# Nanobody mutations against 6-carboxy-5,6,7,8-tetrahydropterin synthase

The target is bacterial 6-carboxy-5,6,7,8-tetrahydropterin synthase.

Target sequence: MDQWVIYKEFYFEAAHQLPNHNGKCRRLHGHSWVGRVYLQGKTLHQHGSQQGMLMDYGEIKKYIQPLLDHYLDHYYLNETTGLENPTSEEIAKWIFNQLEKAGCPNLYAVEIQETCTSGCKYIKD

Starting nanobody, numbered sequentially along the chain: EVQLLESGGGEVQPGGSLRLSCAASGFTVSSAFMSWYRQAPGKQREWVSYIFRNGRIYYAESVKGRFTISRDNAKNTLYLQMSSLRAEDTAVYYCAKMPSYDRWGNRDDAYEVWGQGTLVTVKP

Here is the predicted structure of the unmutated complex.
């Protein structure tokens, strides 16, 4: 059976402190982050304004926006997320858990990439 | 041409104070994402403080309460006021303009600039 995976990319700037993590070579750019939220499903909307879509991209933004506003963009992640060691892996998992609690439908994965060539994708079961 | 030039480093006794300056040209400091980093001999470069484009300020735990970052719009200059200096603060201090991205993919300000660094030595 065919399935679709769609994603919405977003960006934020944040400070964090971690002594020994991925992105060492580009730790100075760990302040800029690329995120992607992946949704997965086998059924598209058959009617209405979202006909032919798994989900409207603007709708995905509504789930991401509060996280940027209150936790991520222009914040110190250790404080706002409560993560002791906010690595890309921990941040991806944290975002996934927040989106899941907010009821984001069809949530499949969250990806976090520092501004160099490395990143992490968190997938929950 | 975009440039950053640090000054104000030197030798100081423990408990002393220094103010570092970072003069910018080719862009406006007051609307940029600016930072201070430092690198001690034999160690990796570590961040010291950020000031985001919206003016929000954060410090590394090791310097919180002792260092203050600020900007002077008239002089287009970033500062780091350091007080209660300790031996572990000995390092080359770097001023940087950091890349900035729009939340949804516009990348108007996605370049970085570093200064040459200024040496701070806290005597034993």
């Amino acid at each position: 059976m065919d399935q679709w995976v769609i994603y919405k990319e977003f960006y934020f700037e944040a400070a964090h402190q971690l002594p020994n993590h991925n992105g060492k070579c580009r730790r100075l750019h760990g302040h800029s982050w690329v995120g992607r939220v992946y949704l997965q499903g086998k059924t598209l909307h058959q009617h209405g304004s979202q006909q032919g879509m798994l989900m409207d991209y603007g709708e995905i933004k509504k789930y991401i926006q509060p996280l940027l506003d209150h936790y991520l963009d222009h914040y110190y992640l250790n404080e706002t997320t409560g993560l002791e060691n906010p690595t890309s892996e921990e941040i991806a998992k944290w975002i996934f858990n927040q989106l899941e609690k907010a009821g984001c439908p069809n949530l499949y994965a969250v990806e976090i990439q520092e501004t160099c060539t490395s990143g992490c994708k968190y997938i929950k079961d | 041409e975009v440039q950053l030039l640090e000054s104000g480093g030197g030798e100081v006794q423990p408990g002393g104070s220094l103010r570092l300056s970072c003069a910018a040209s080719g862009f406006t400091v007051s609307s940029a994402f600016m930072s201070w980093y430092r690198q001690a001999p034999g160690k990796q470069r570590e961040w010291v403080s950020y000031i985001f484009r919206n003016g929000r300020i954060y410090y590394a735990e090791s310097v919180k309460g002792r260092f203050t970052i600020s900007r002077d719009n008239a002089k287009n200059t970033l500062y780091l006021q350091m007080s209660s200096l300790r031996a572990e603060d000995t390092a080359v201090y770097y001023c940087a303009k950091m890349p900035s991205y729009d939340r949804w993919g516009n990348r108007d300000d996605a370049y970085e600039v570093w200064g040459q660094g200024t040496l701070v030595t806290v005597k034993p």

All structures and binding effects here are computed estimates that await experimental confirmation.

## 1. F33Y, Y58N, Y101F, E112D

The binder bearing F33Y, Y58N, Y101F and E112D is predicted to fall far short of the starting design, which remains the baseline.

In the baseline, binder F33 rests against target E13 and H31, binder Y58 against target Y75 and Y76, and binder Y101 against target Y11 and S32. Binder E112 has no steady contact. The mutant cannot be placed reliably, so lost aromatic packing at position 58 is only one possible cause.

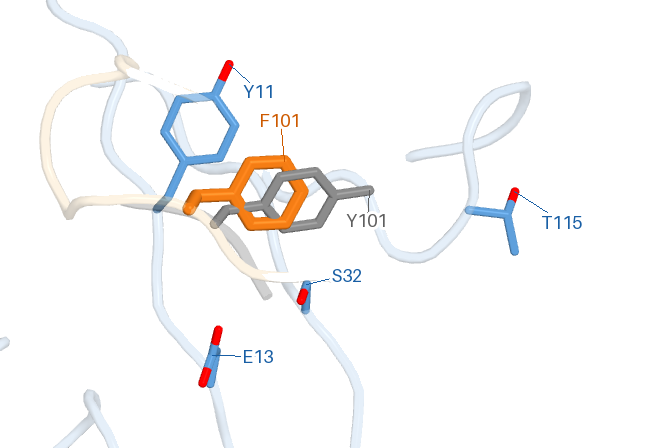
Y101F, with the old side chain in gray, the new one in orange and target Y11, E13, S32 and T115 in blue. Each close-up shows one of several predicted models, with close polar atoms joined by dashes; the text follows the consensus of the predictions, so the two can differ.

## 2. F33M, M98G, P99A, R103Y

Here's the takeaway for F33M, M98G, P99A and R103Y: predicted binding improves greatly. This mutant becomes the baseline.

In CDR3, R103 forms salt bridges with target D69 and D73. Y103 gives these up but hydrogen-bonds to target D69 and adds target Q65 to its packing against L68 and D73, while keeping the backbone hydrogen bond with target Y11. In CDR1, M33 keeps target E13 and exchanges H31 for A14 and H74. The backbones of binder M33 and A99 both bond to target H74, whereas P99 bonds to target S32. Binder G98 grazes target E13 and H74, where M98 has no steady contact.

The pose also shifts. Binder F52 leaves target E13 and A14 for A15 and Y76, binder Y50 loses target A15, and binder R53 gains a hydrogen bond to the target D73 backbone. A better fit around target H74 may explain the gain, but no single mutation can take the credit.

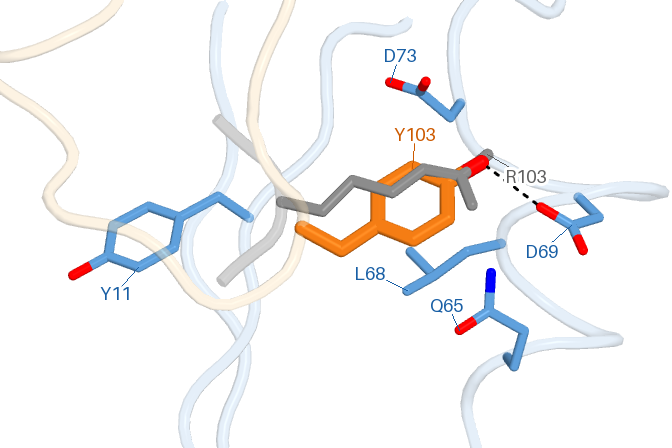
R103Y beside target Y11, Q65, L68, D69 and D73.

## 3. F52V, R53Y, G105F, N106S

With F52V, R53Y, G105F and N106S, affinity for the target is estimated to be far lower than the baseline's.

In CDR2, F52 lies against target A15, Y75 and Y76, and R53 forms a salt bridge with target D73. Valine offers less surface and tyrosine has no positive charge, which plausibly weakens this patch. Binder G105 and N106 only brush target Y11. No dependable pose emerges to test that reading.

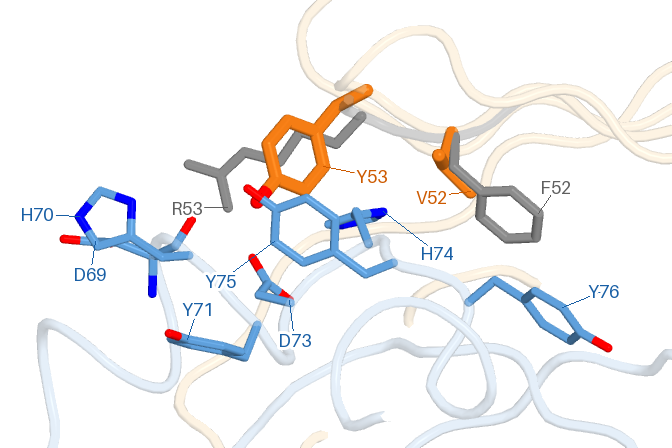
R53Y and F52V laid onto the baseline pose, near target D73, H74, Y75 and Y76.

## 4. A32G, M33P, G98L, Y101A

Mutant A32G, M33P, G98L and Y101A, modelled against the target: a large loss in affinity.

Binder A32, M33 and, lightly, G98 all meet target H74, while binder Y101 covers target Y11, F12, E13 and S32. Proline restricts the backbone and removes its amide hydrogen, so it could disturb the bond from position 33 to target H74. Alanine at 101 offers little packing surface. Both explanations are tentative because the mutant's placement is uncertain.

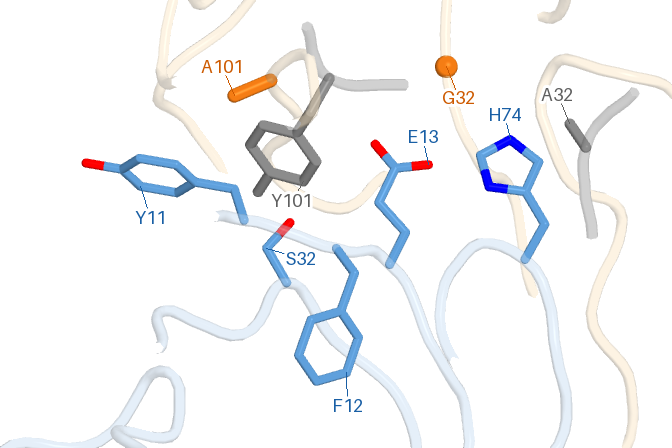
Y101A and A32G with target Y11, F12, E13, S32 and H74.

## 5. M33F, Y103R

Should M33F and Y103R be made, recognition of the target is expected to deteriorate sharply.

Both mutations restore starting residues while leaving binder G98 and A99 in place, and no convincing pose results. Those retained residues are therefore insufficient for the earlier gain. It probably needs binder M33 against target E13, A14 and H74, binder Y103 against the target helix at Q65 and L68, or both.

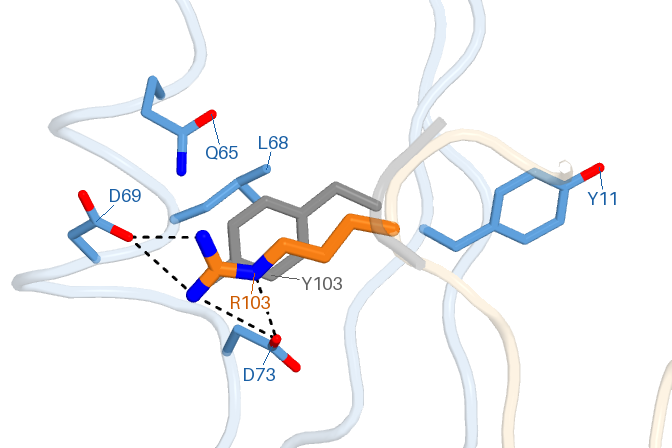
Y103R among target Y11, Q65, L68, D69 and D73.

## 6. R53V, S100M, Y101L, Y103H

The binder bearing R53V, S100M, Y101L and Y103H is predicted to underperform the baseline by a wide margin.

Valine cannot reproduce the salt bridge from binder R53 to target D73, and histidine may not reach target D69 as binder Y103 does. Binder S100 only skims target H74, and binder Y101 lies along target Y11 to E13. With the new contacts unresolved, the effects cannot be separated.

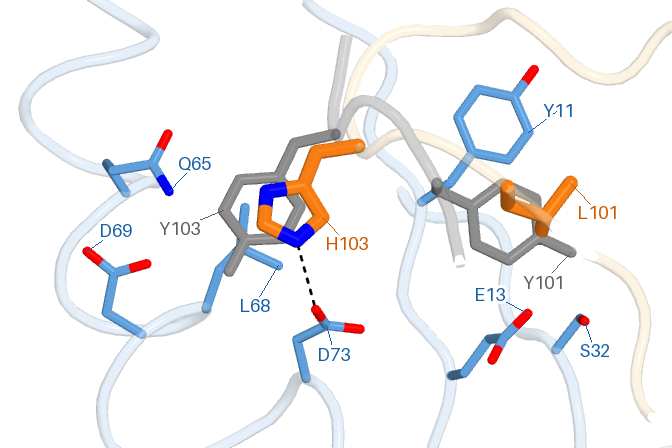
Y103H and Y101L near target Y11, E13, S32, L68, D69 and D73.

## 7. N54S, Y103N

The affinity of the N54S and Y103N mutant is estimated to be far below that of the baseline.

Binder N54 sits against target Y75 and hydrogen-bonds to target E79, while binder Y103 spans target Q65, L68, D69 and D73. Both replacements are polar but shorter, so they may fail to reach these partners. The prediction offers no reliable geometry to confirm this.

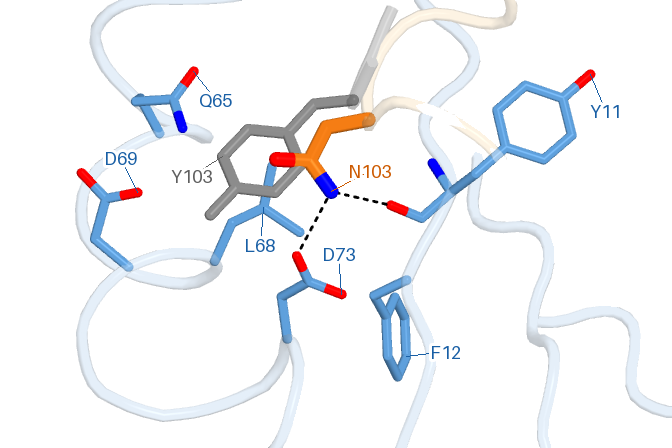
Y103N with target Y11, F12, Q65, L68, D69 and D73.

## 8. I57T, A99P, Y103R, N106D

Mutant I57T, A99P, Y103R and N106D, assessed against the target: a large loss in predicted affinity.

Binder R103 regains salt bridges with target D69 and D73 but no longer packs against Q65 or D73. Meanwhile binder R53 loses its own bridge to target D73, so the arginines may compete for that carboxylate. Binder P99 touches target E13 but lacks the backbone bond from A99 to target H74. Neither T57 nor D106 on the binder makes steady contact. New salt bridges evidently need not repay what is lost around them.

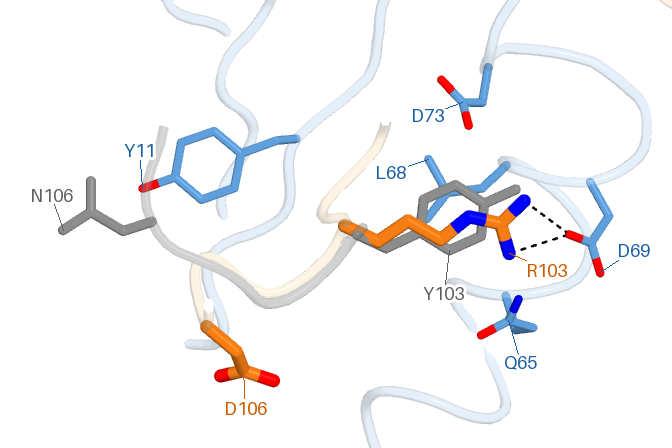
Y103R and N106D with target Y11, Q65, L68, D69 and D73.

## 9. G98P, G105H

Should G98P and G105H be made, recognition of the target is predicted to continue about unaltered. Neither mutation is carried forward.

Binder P98 settles against target E13, and H105 grazes target Y11 just as glycine does. Binder A99 loses its bond to target H74, and binder Y101 loses its contact with target F12 and its bond to target S32. The new packing may offset these losses, or they may matter little.

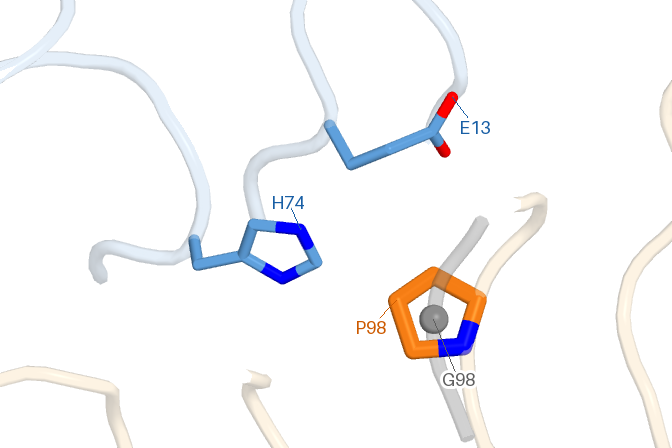
G98P beside target E13 and H74.

## 10. Y101V, D108R

The binder bearing Y101V and D108R is predicted to outperform the baseline, and both mutations are carried forward.

Binder V101 still fits against target Y11, F12 and E13 but gives up target S32, suggesting that a compact hydrophobic side chain is enough on this strand. Binder position 108 has no steady contact before or after, although arginine could suit the generally acidic site. An unfavorable approach between binder E112 and target E13 also disappears. Reduced repulsion may contribute, but neither mutation is tested alone.

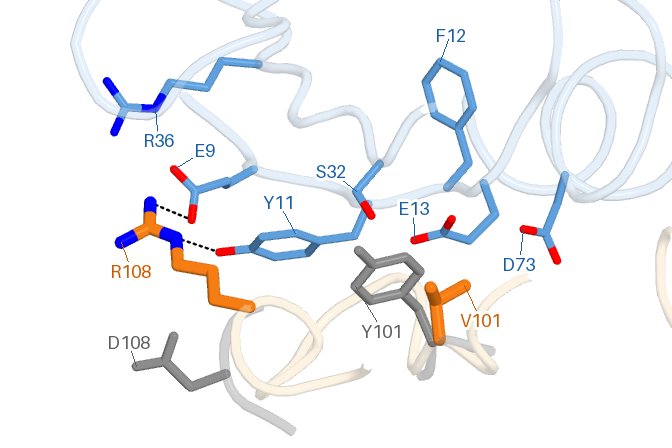
Y101V and D108R with target E9, Y11, F12, E13, S32, R36 and D73.

## 11. F52Q, R56Y, G98Y, A99Y

The takeaway for F52Q, R56Y, G98Y and A99Y is that computed binding deteriorates severely.

The mutations remove the binder's F52 ring from target A15, Y75 and Y76, along with the charge that pairs binder R56 with target E79. They also put bulky tyrosines where binder G98 and A99 approach target H74. Lost contacts and crowding are both plausible, though the mutant has no trustworthy pose.

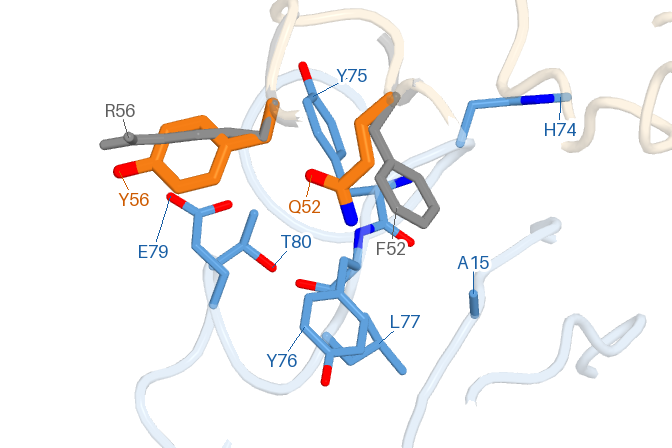
F52Q and R56Y laid onto the baseline pose, near target A15, Y75, Y76 and E79.

## 12. A32T, R53N, Y58R, Y103K

With A32T, R53N, Y58R and Y103K, affinity is estimated to be much lower than that of the baseline.

Binder A32 makes only glancing contact with target H74. The other mutations remove the charge facing target D73 at position 53, the ring against target L28 and Y76 at 58, and the ring against the target helix at 103. Flexible, charged side chains may replace those rings poorly, but their arrangement is unresolved.

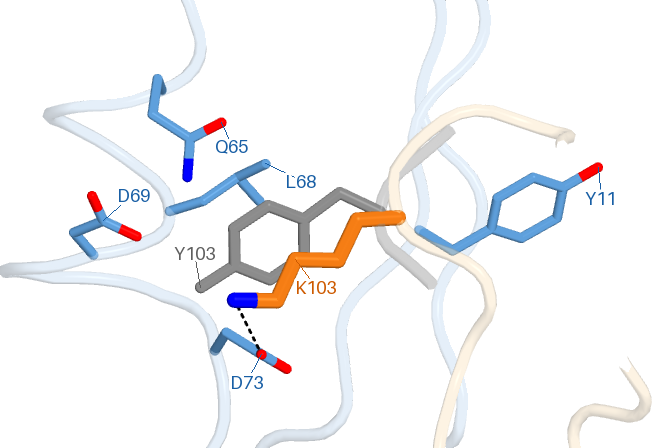
Y103K beside target Y11, Q65, L68, D69 and D73.

## 13. Y103R, W104F

Mutant Y103R and W104F, modelled against the target: a loss in affinity.

Binder W104 lies between target strand residues K8 and F10 and helix residues K61, I64, Q65 and L68. F104 keeps all but Q65, so a smaller ring can occupy this site. Binder R103 also loses target Q65, and its salt bridges to target D69 and D73 again coincide with binder R53 losing its bridge to D73. Thinner packing, competition between the arginines, or both could explain the decline.

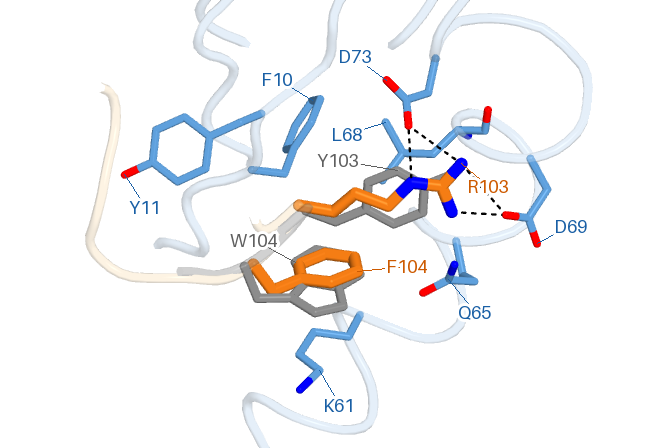
W104F and Y103R with target F10, Y11, K61, Q65, L68, D69 and D73.

## 14. M33V, Y58T, Y103L, R107S

Should M33V, Y58T, Y103L and R107S be made, recognition of the target is expected to worsen greatly.

Each mutation shortens a contacting side chain. Binder M33 reaches target E13, A14 and H74, binder Y58 reaches target L28 and Y76, and binder R107 leans on target Y11. Leucine also lacks the hydroxyl that suits binder Y103 to target D69. Widespread loss of packing is a reasonable guess, as no clear binding mode is found.

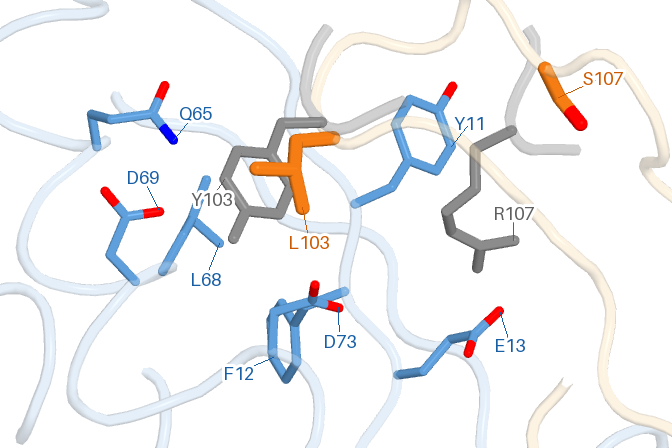
Y103L and R107S near target Y11, Q65, L68, D69 and D73.

## 15. Y50F, R107T

The binder bearing Y50F and R107T is predicted to perform far worse than the baseline.

In CDR2, Y50 contacts target L28, whereas F50, without the hydroxyl, contacts target A15. In CDR3, T107 loses the contact that the long arginine side chain makes with the ring of target Y11. These modest contact changes do not fully explain so large a drop. Removing a positive charge near an acidic surface may add to it.

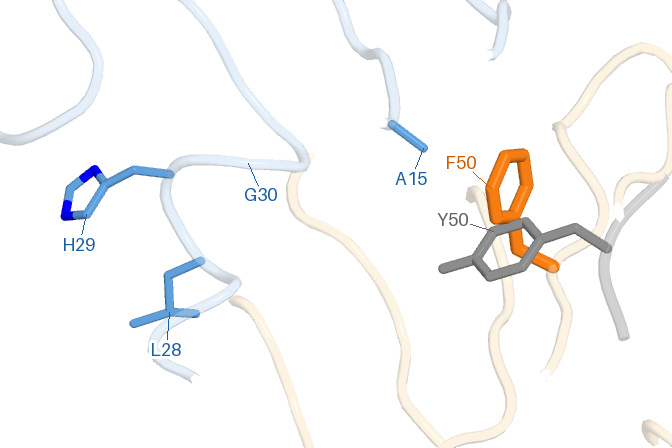
Y50F with target A15, L28, H29 and G30.

## 16. Y50L, R53N, V101R, Y103K

Here's the takeaway for Y50L, R53N, V101R and Y103K: predicted binding falls steeply.

The binder loses the rings facing target L28 and L68, as well as the charge that R53 presents to target D73. A long, charged arginine also replaces the compact V101 against target Y11, F12 and E13. Any of these could be costly, and the modelled complex is too uncertain to tell which.

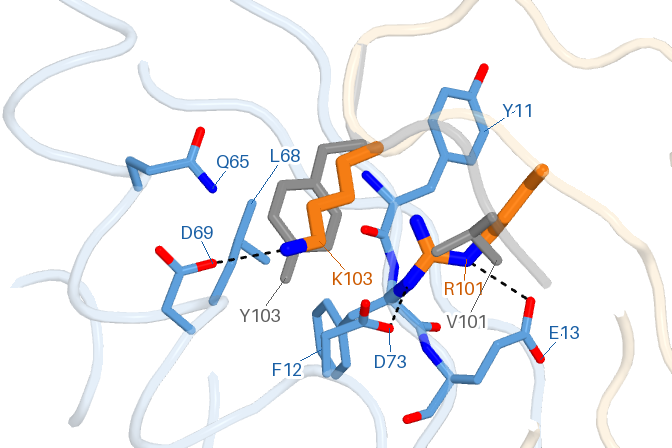
Y103K and V101R among target Y11, F12, E13, L68, D69 and D73.

## 17. S100R, W104L

The S100R and W104L mutant's affinity is estimated to be far lower than the baseline's.

Leucine probably cannot fill the space that binder W104 occupies between target F10 and the helix carrying I64 and L68. Arginine could also crowd the spot where binder S100 lightly meets target H74. Without a settled pose, the loss cannot be assigned to the tryptophan alone.

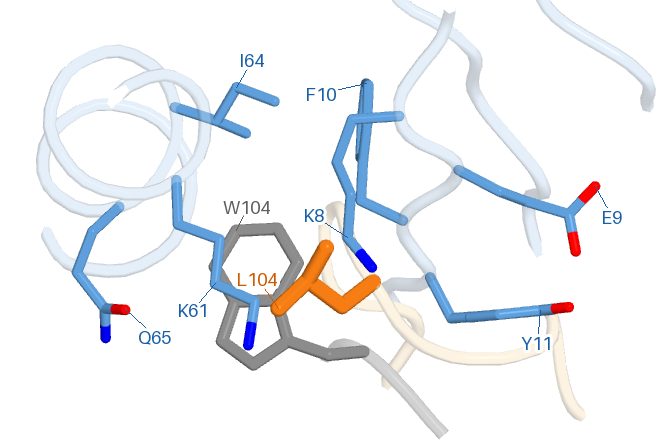
W104L laid onto the baseline pose, near target K8, F10, K61, I64 and Q65.

## 18. F52L, I57T, Y103R, W104Y

Mutant F52L, I57T, Y103R and W104Y, evaluated against the target: a large loss in computed affinity, leaving the baseline unchanged.

Binder I57 has no steady contact, so the aromatic positions are the likelier causes. F52L removes the ring beside target Y75 and Y76, Y103R removes the one beside target Q65 and L68, and W104Y may bring a hydroxyl toward hydrophobic target F10 and I64. The mutant's own contacts cannot be established.

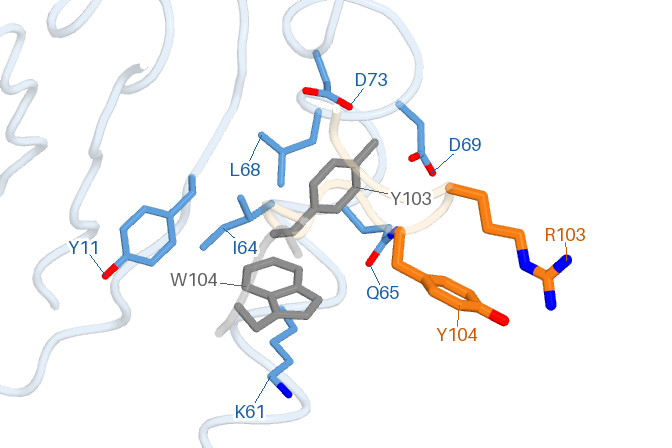
W104Y and Y103R laid onto the baseline pose, near target K61, I64, Q65, L68, D69 and D73.

## The best design and what the predictions favor

The best design comes from mutant 10 and carries F33M, M98G, P99A, Y101V, R103Y and D108R. It is predicted to bind far better than the starting nanobody, with a confidently modelled interface.

Final sequence: EVQLLESGGGEVQPGGSLRLSCAASGFTVSSAMMSWYRQAPGKQREWVSYIFRNGRIYYAESVKGRFTISRDNAKNTLYLQMSSLRAEDTAVYYCAKGASVDYWGNRRDAYEVWGQGTLVTVKP

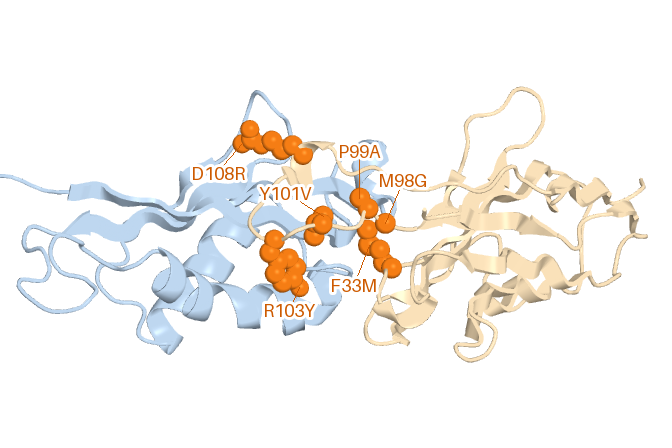
The final complex, with the target in pale blue, the binder in pale orange and side chains that differ from the start as orange spheres.

In CDR3, the predictions favor large aromatics between the target's strand and helix: W104 against target F10, I64 and L68, and Y103 hydrogen-bonded to target D69 and the Y11 backbone. Compact V101 and long R107 cover target Y11. Around target H74, they favor flexible M33 together with small residues at binder positions 98 and 99, with proline tolerated at 98.

In CDR2, the favored design pairs R53 with target D73, and N54 and R56 with target E79. Its aromatic Y50, F52 and Y58 cover the target patch formed by A15, L28, Y75 and Y76.

The predictions argue against shrinking these aromatics, removing the charge of R53, or combining Y50F with R107T. They also disfavor arginine or lysine at binder position 103, despite the nearby target aspartates. Every mutant changes several residues, so these preferences are inferred from combinations.